User: The target is a cytotoxin from unclassified Desulfobacteraceae, possibly a single domain: MEIKWSRSFEKSLLKFDKNFRDKVRKKLNLFLENKRHPSLRYKKVQAFRHENPPVCEISVDMGIRITLQEFDDHVYLRNIGGHDILP

The starting nanobody, numbered sequentially, is: QVQLQESGGGLVQAGGSLRLSCAASGRISRINKMGWYRQAPGKERELVATINLIEMIKYADSVRGRFTIARDNAKNTVYLQMNSLNPEDTAVYYCNAALADEDGLNETDYWGQGTQVTVSS

Structure prediction before any mutation:
């Protein structure tokens, strides 16, 4: 399963320090292994309920989340950040 | 106009170590993934290791535990530390970079000219 990401995700990710980026990597690896793991708090994002495929979020740490979409052959990472990345 | 420059190849005895590096230069817009491939005489080019922007790593089974890939995103440079080399690691090693478009959905692959690694018994 490949991971792709938006320009917005990339710009936001690079603003975090190395330690936090390592947490993001570990959470993404966990998501690929078991998206239902309780620590991920995987759920649909109500604000994007009309998107196809569905937009979901996972928790990273400290009120920071990743929004993503799951395709057949890849996962697309839309944004990372606090509540401000939601409408 | 992206250029990849490999270095660090050479001749080494079995059991030895080498460190390859590959620097990307030119009109670099966005490098999503970098990696190393190798090709021995008479064989197809094969994956050795890849690392993406968030440092998610893949290794070929034949090198797992012996080779380590690392990336310096600020320098657009990737490194391959090769330990416990054996004669079957002898090949031309090619650097690869996959550059993403604006949406991150399409990638263009760039390749270096290759660096020879020769492991003597």
């Amino acid at each position: 399963m490949e991971i792709k990401w938006s320009r917005s995700f990339e710009k936001s990710l690079l603003k975090f320090d190395k330690n936090f980026r390592d947490k993001v990597r570990k959470k993404l690896n966990l998501f690929l292994e078991n998206k239902r793991h309780p620590s991920l708090r995987y759920k649909k994002v109500q604000a994007f309920r009309h998107e196809n495929p569905p937009v979901c979020e996972i928790s990273v740490d400290m009120g920071i989340r990743i929004t993503l979409q799951e395709f057949d052959d890849h996962v697309y990472l839309r944004n990372i950040g606090g509540h401000d990345i939601l409408p | 106009q992206v250029q990849l420059q490999e270095s660090g190849g050479g001749l080494v005895q079995a059991g030895g170590s080498l460190r390859l590096s590959c620097a990307a230069s030119g009109r670099i817009s966005r490098i999503n993934k970098m990696g190393w491939y190798r090709q021995a005489p008479g064989k197809e080019r094969e994956l050795v290791a890849t690392i993406n922007l968030i440092e998610m790593i893949k290794y070929a089974d034949s090198v797992r535990g012996r080779f380590t890939i690392a990336r310096d995103n600020a320098k657009n440079t990737v490194y391959l530390q090769m330990n416990s080399l054996n004669p079957e690691d002898t090949a031309v090693y090619y650097c690869n970079a996959a550059l993403a478009d604006e949406d991150g959905l399409n990638e263009t692959d760039y390749w270096g000219q290759g660096t020879q690694v020769t492991v003597s018994s």

Model: All structures and outcomes here are computational predictions about the interface, not measurements.

User: What happens with the binder's isoleucine 54 to leucine and glycine 104 to tryptophan?

Model: This mutant is a better predicted binder and becomes the best design so far. Leu54 in CDR2 still touches target Trp5 but trades Leu13 for Phe9. Where glycine offered little, Trp104 in CDR3 lies against target Lys4 and Trp5 and hydrogen-bonds to Trp5's backbone. These gains apparently outweigh lost backbone hydrogen bonds from binder Asp103 and Leu105, though neither substitution can take sole credit.

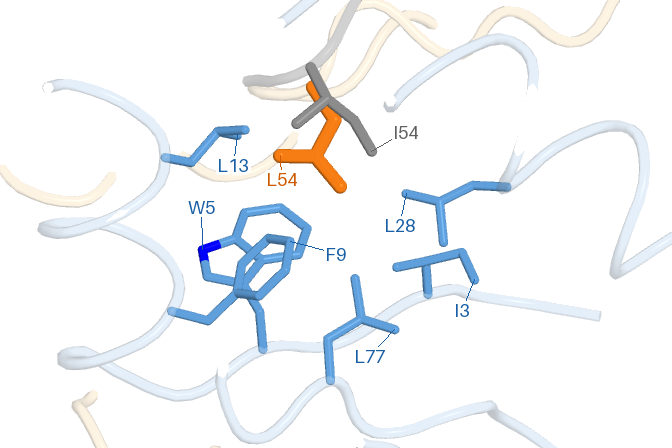
Isoleucine 54 to leucine near target Trp5, Phe9 and Leu13, with the old side chain gray, the new orange and target residues blue. Each close-up shows one of several predicted models, with close polar atoms joined by dashes; the text counts only contacts that most of the models share.

User: And asparagine 32 to histidine, in CDR1?

Model: Computed binding goes up, so His32 is carried forward. Both residues touch target Trp5, but histidine's ring may suit the indole better. The gain comes although binder Arg30 loses its salt bridge to target Glu10.

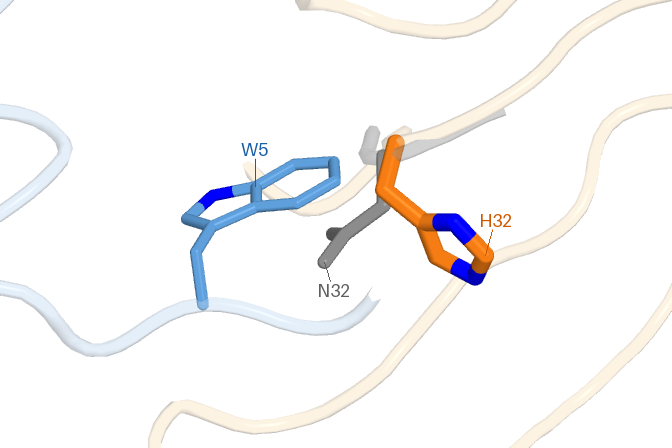
Asparagine 32 to histidine beside target Trp5.

User: What about glutamate 55 to arginine with glutamate 107 to tyrosine?

Model: The pair comes out behind in the prediction. Arg55 turns a repulsion from target Asp22 into a salt bridge, but sits near the target's positive Lys18 and Arg25. Tyr107 touches target Lys4 and hydrogen-bonds to Trp5's backbone, giving up glutamate's salt bridge to Lys4. Either could be responsible.

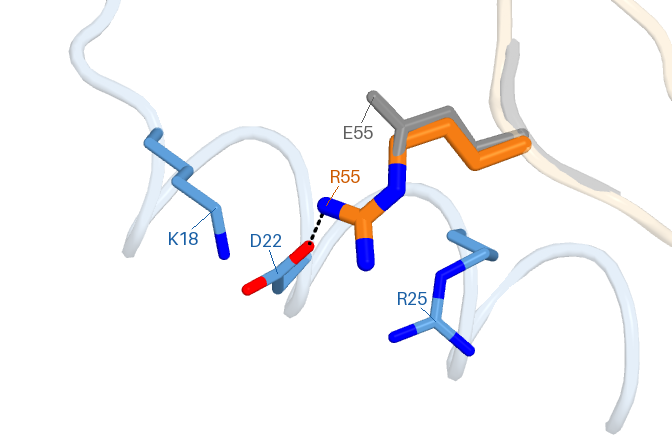
Glutamate 55 to arginine among target Lys18, Asp22 and Arg25.

User: Isoleucine 28 to threonine?

Model: Computed binding is about level, and Ile28 stays. Neither side chain at this CDR1 position contacts the target consistently.

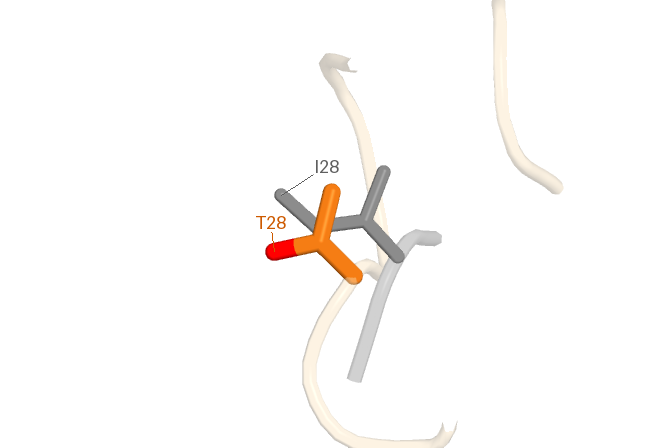
Isoleucine 28 to threonine, with no target residue close enough to draw.

User: How do glutamate 55 to aspartate and glutamate 102 to arginine fare?

Model: They outperform in silico and both join the best design so far. The shorter Asp55 escapes target Asp22 and only grazes Arg25, which may relieve repulsion. Arg102 in CDR3, however, replaces a salt bridge to target Arg7 with a like-charge pairing, so its contacts do not explain the gain.

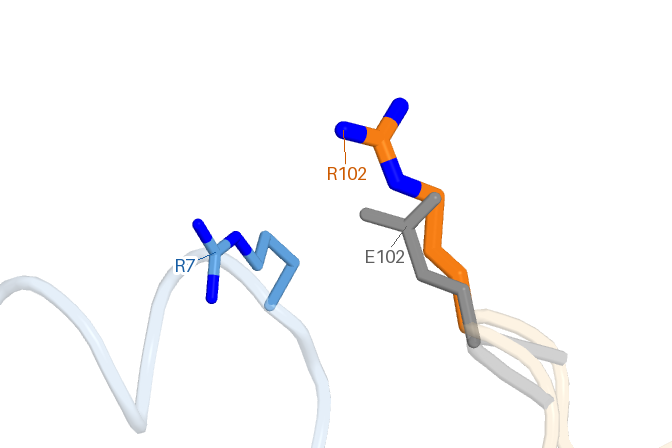
Glutamate 102 to arginine beside target Arg7.

User: Now aspartate 55 to arginine?

Model: This is a far poorer predicted binder. Aspartate made little contact, yet with arginine no reliable binding arrangement emerges. Positive charge near target Lys18 and Arg25 is a possible cause.

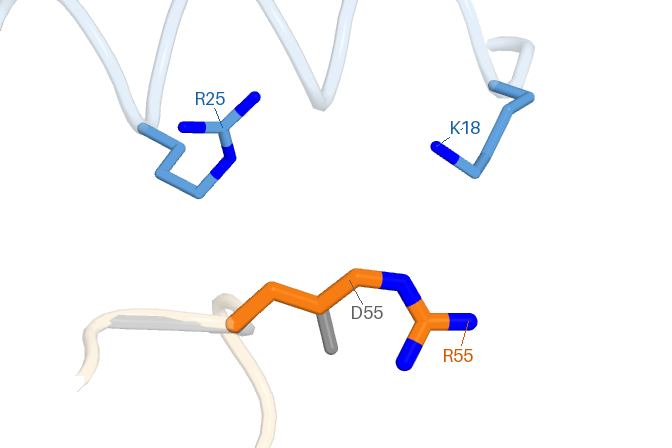
Aspartate 55 to arginine, overlaid on the earlier pose near target Lys18 and Arg25.

User: And aspartate 55 to arginine with leucine 105 to tyrosine?

Model: The mutant underperforms in silico. Arg55 only brushes target Arg25, as aspartate did, and neither residue at 105 holds a contact. The contacts say little about why.

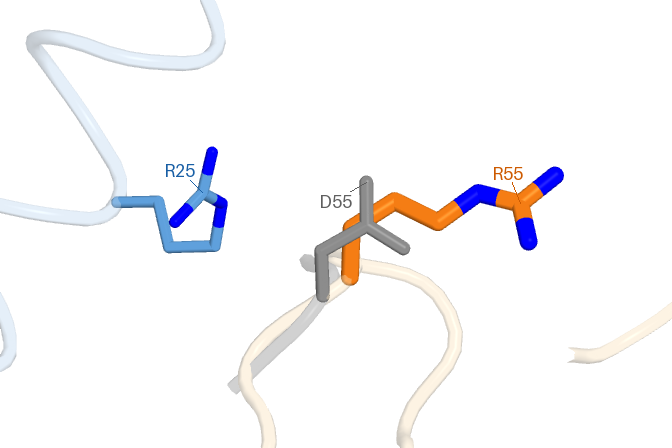
Aspartate 55 to arginine near target Arg25.

User: Serine 29 to phenylalanine with glutamate 107 to tyrosine?

Model: Computed binding goes down. Position 29 in CDR1 stays off the interface. Tyr107 rests against target Lys4 without the salt bridge, while binder Trp104 loses Lys4 and its backbone hydrogen bond, gaining target Ser6 and Arg7 instead.

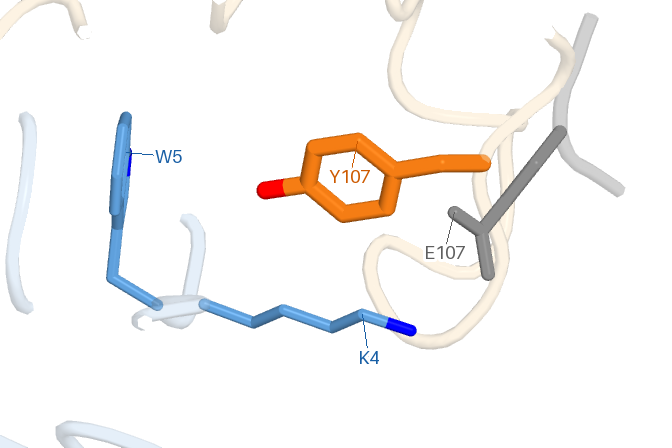
Glutamate 107 to tyrosine near target Lys4 and Trp5.

User: Serine 29 to phenylalanine with leucine 105 to tyrosine?

Model: In the prediction, this scores below the best design so far. Neither position has a lasting target contact before or after, leaving the drop unexplained.

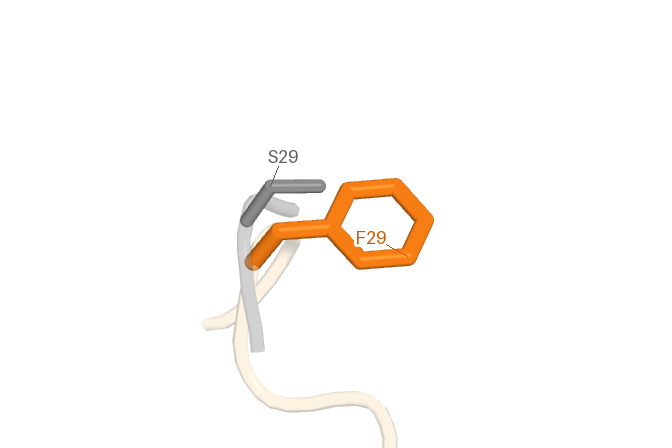
Serine 29 to phenylalanine, with no target residue within drawing range.

User: What does glutamate 107 to tyrosine do alone?

Model: It makes a poorer predicted binder. The salt bridge to target Lys4 again gives way to simple packing, and binder Trp104 loses its backbone hydrogen bond. A new hydrogen bond from binder His32 to target Glu10 apparently cannot compensate.

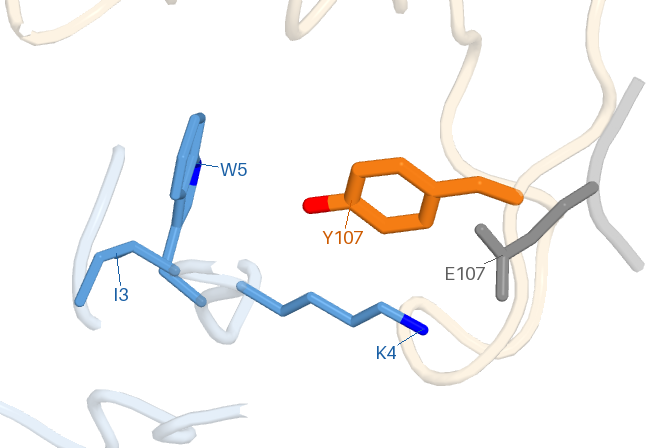
Glutamate 107 to tyrosine beside target Ile3, Lys4 and Trp5.

User: Methionine 56 to leucine, in CDR2?

Model: Computed binding is essentially unchanged, so Met56 remains. Leucine keeps target Ile3 and Leu28 but loses Asn29, suggesting that the hydrophobic contacts matter more here.

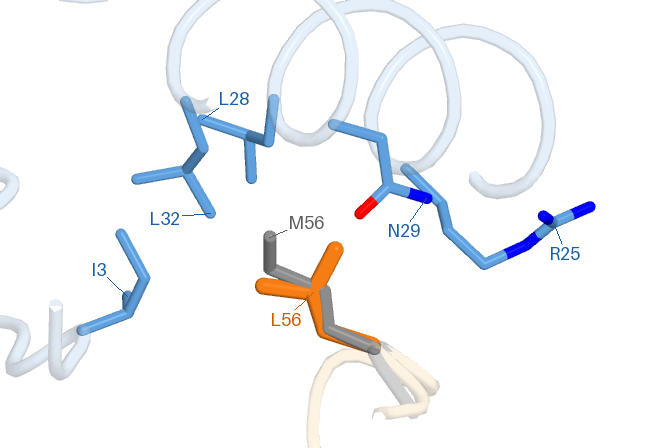
Methionine 56 to leucine near target Ile3, Leu28 and Asn29.

User: Glutamate 107 to leucine?

Model: That comes out far behind in the prediction. Leucine cannot form the salt bridge to target Lys4 and merely skims Glu2. As with tyrosine, removing the negative charge seems costly.

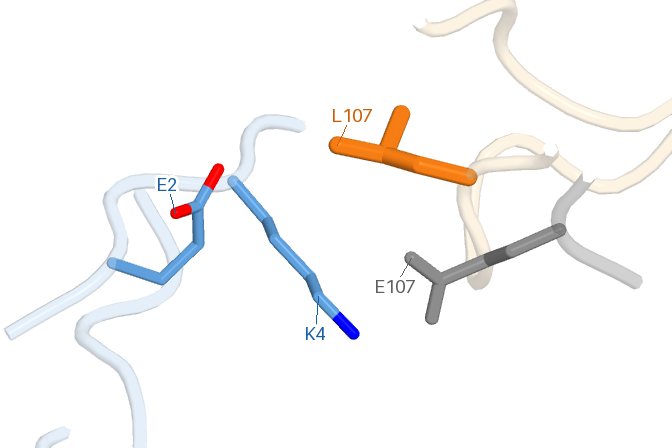
Glutamate 107 to leucine near target Glu2 and Lys4.

User: Aspartate 55 to arginine with glutamate 107 to tyrosine?

Model: Computed binding goes down sharply. Arg55 hardly reaches target Arg25, Tyr107 forfeits the salt bridge to target Lys4, and binder Trp104 loses its backbone hydrogen bond. Each substitution is also unfavorable alone.

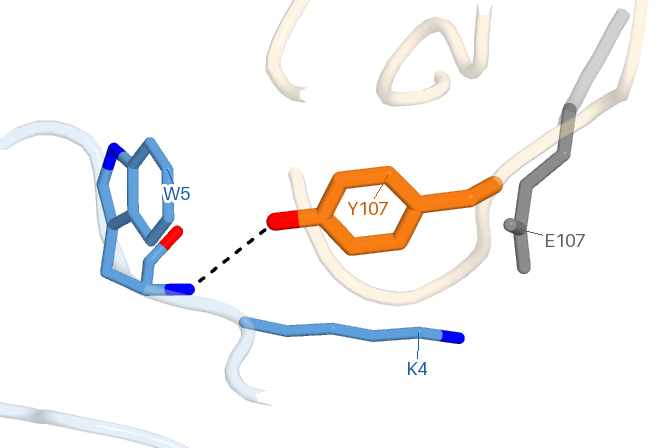
Glutamate 107 to tyrosine next to target Lys4 and Trp5.

User: Methionine 56 to phenylalanine with tryptophan 104 to tyrosine?

Model: This mutant badly underperforms in silico. Phe56 keeps methionine's contacts and adds target Arg25. Tyr104 still touches target Lys4 and Trp5 but lacks the backbone hydrogen bond. The binder also moves, and its Glu107 loses the salt bridge.

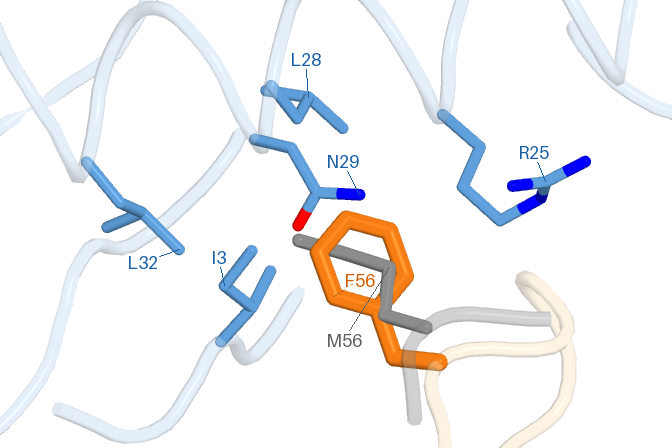
Methionine 56 to phenylalanine among target Ile3, Arg25, Leu28 and Asn29.

User: Tryptophan 104 to aspartate?

Model: The result is a much poorer predicted binder. Asp104 abandons target Lys4 and Trp5, scarcely touching Tyr76, and the nanobody settles differently. A small charged group probably cannot replace the broad ring against this strand.

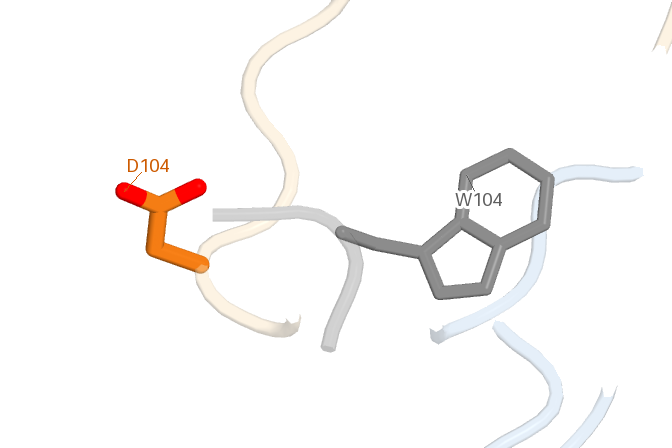
Tryptophan 104 to aspartate, with the old binder overlaid on the new pose and no target residue close enough to draw.

User: And tryptophan 104 to tyrosine by itself?

Model: It scores far below the best design so far in silico. Tyr104 retains target Trp5 but loses Lys4 and the backbone hydrogen bond, and binder Glu107's salt bridge disappears too. Aromaticity alone seems insufficient. This substitution could also account for the drop when paired with Phe56.

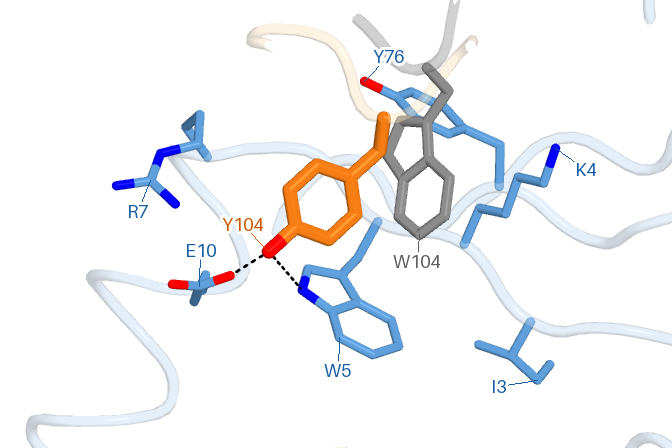
Tryptophan 104 to tyrosine near target Lys4 and Trp5.

User: Asparagine 52 to isoleucine with aspartate 55 to glutamate?

Model: Computed binding falls steeply. Ile52 in CDR2 presses on target Trp5, which asparagine only grazed, while Glu55 brings negative charge back near target Asp22. The pose changes, binder Leu54 leaves target Trp5 and Phe9, and binder Lys33 loses its salt bridge to target Glu2. The substitutions' effects cannot be separated.

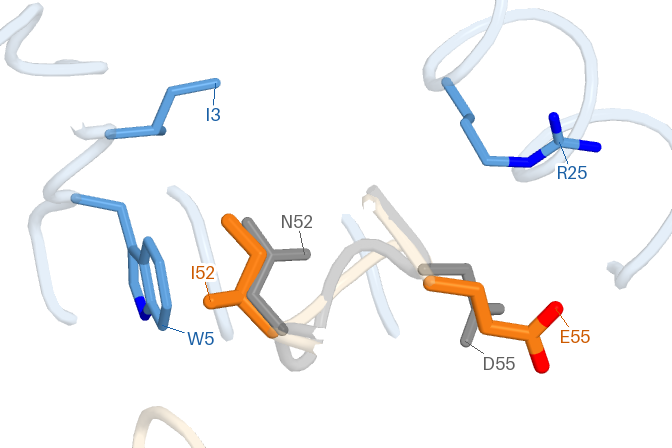
Asparagine 52 to isoleucine and aspartate 55 to glutamate near target Ile3, Trp5 and Arg25.

User: Leucine 54 to phenylalanine with arginine 102 to serine?

Model: They come out behind in the prediction. Phe54 adds target Leu13 to Trp5 and Phe9, and Ser102 removes the like charge near target Arg7. Both look helpful, and although binder Met56 loses target Asn29, the contacts give no clear explanation.

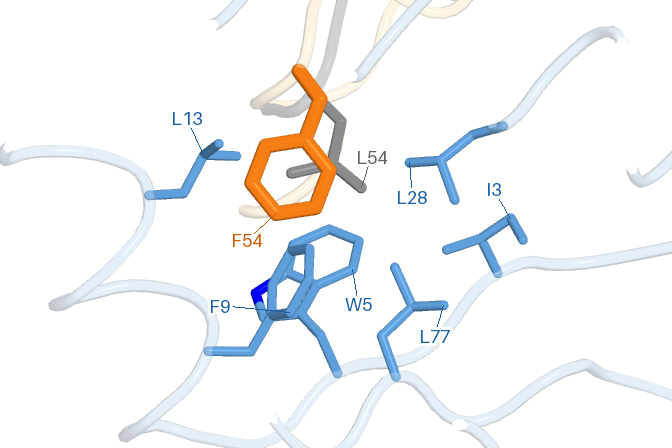
Leucine 54 to phenylalanine among target Trp5, Phe9 and Leu13.

User: Histidine 32 to phenylalanine with leucine 54 to valine?

Model: This mutant is a far poorer predicted binder, with no dependable placement on the target. Both original residues touch target Trp5, and Leu54 also reaches Phe9. Valine may be too short, or phenylalanine may fit poorly.

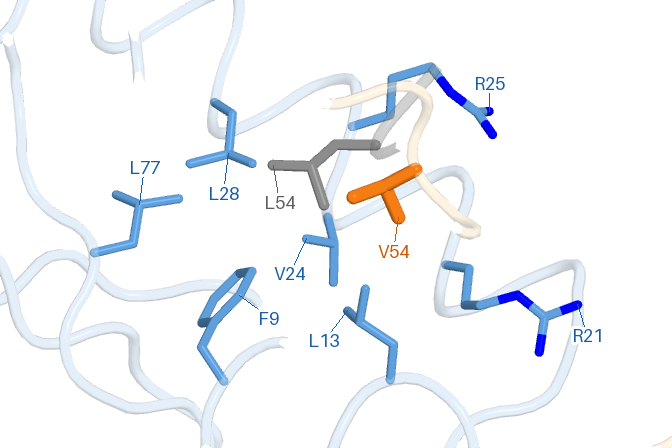
Leucine 54 to valine near target Phe9, Leu13 and Leu28.

User: Which design is best overall, and what does this target want?

Model: The design carrying His32, Leu54, Asp55, Arg102 and Trp104 is a far better predicted binder than the start, with a confidently modelled interface: QVQLQESGGGLVQAGGSLRLSCAASGRISRIHKMGWYRQAPGKERELVATINLLDMIKYADSVRGRFTIARDNAKNTVYLQMNSLNPEDTAVYYCNAALADRDWLNETDYWGQGTQVTVSS

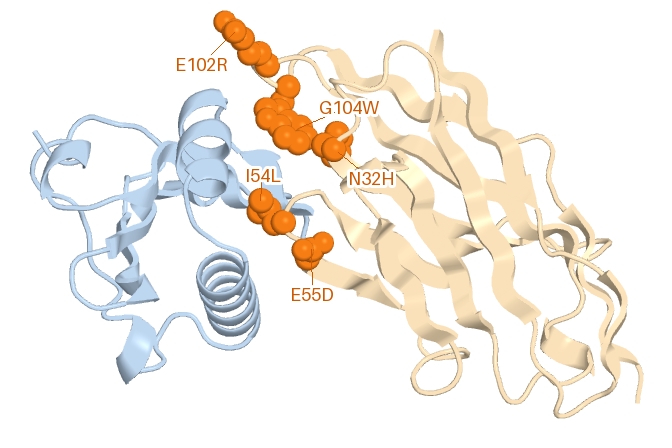
The final complex, with the target pale blue, the binder pale orange and side chains that differ from the start as orange spheres.

The predictions favor surrounding target Trp5 with binder His32, Leu53, Leu54 and Trp104. Position 104 prefers tryptophan, which combines broad packing with a backbone hydrogen bond. Leu54 also reaches target Phe9, while methionine or leucine at 56 covers target Ile3 and Leu28. Binder Glu107 supplies the negative charge for target Lys4, and binder Lys33 pairs with target Glu2. Aspartate at 55 and arginine at 102 are favored together, though their separate contributions are unresolved.

The predictions argue against arginine at 55, tyrosine or aspartate at 104, and uncharged tyrosine or leucine at 107. The substitutions tried at 28, 29 and 105 make no consistent target contact and bring no computed gain.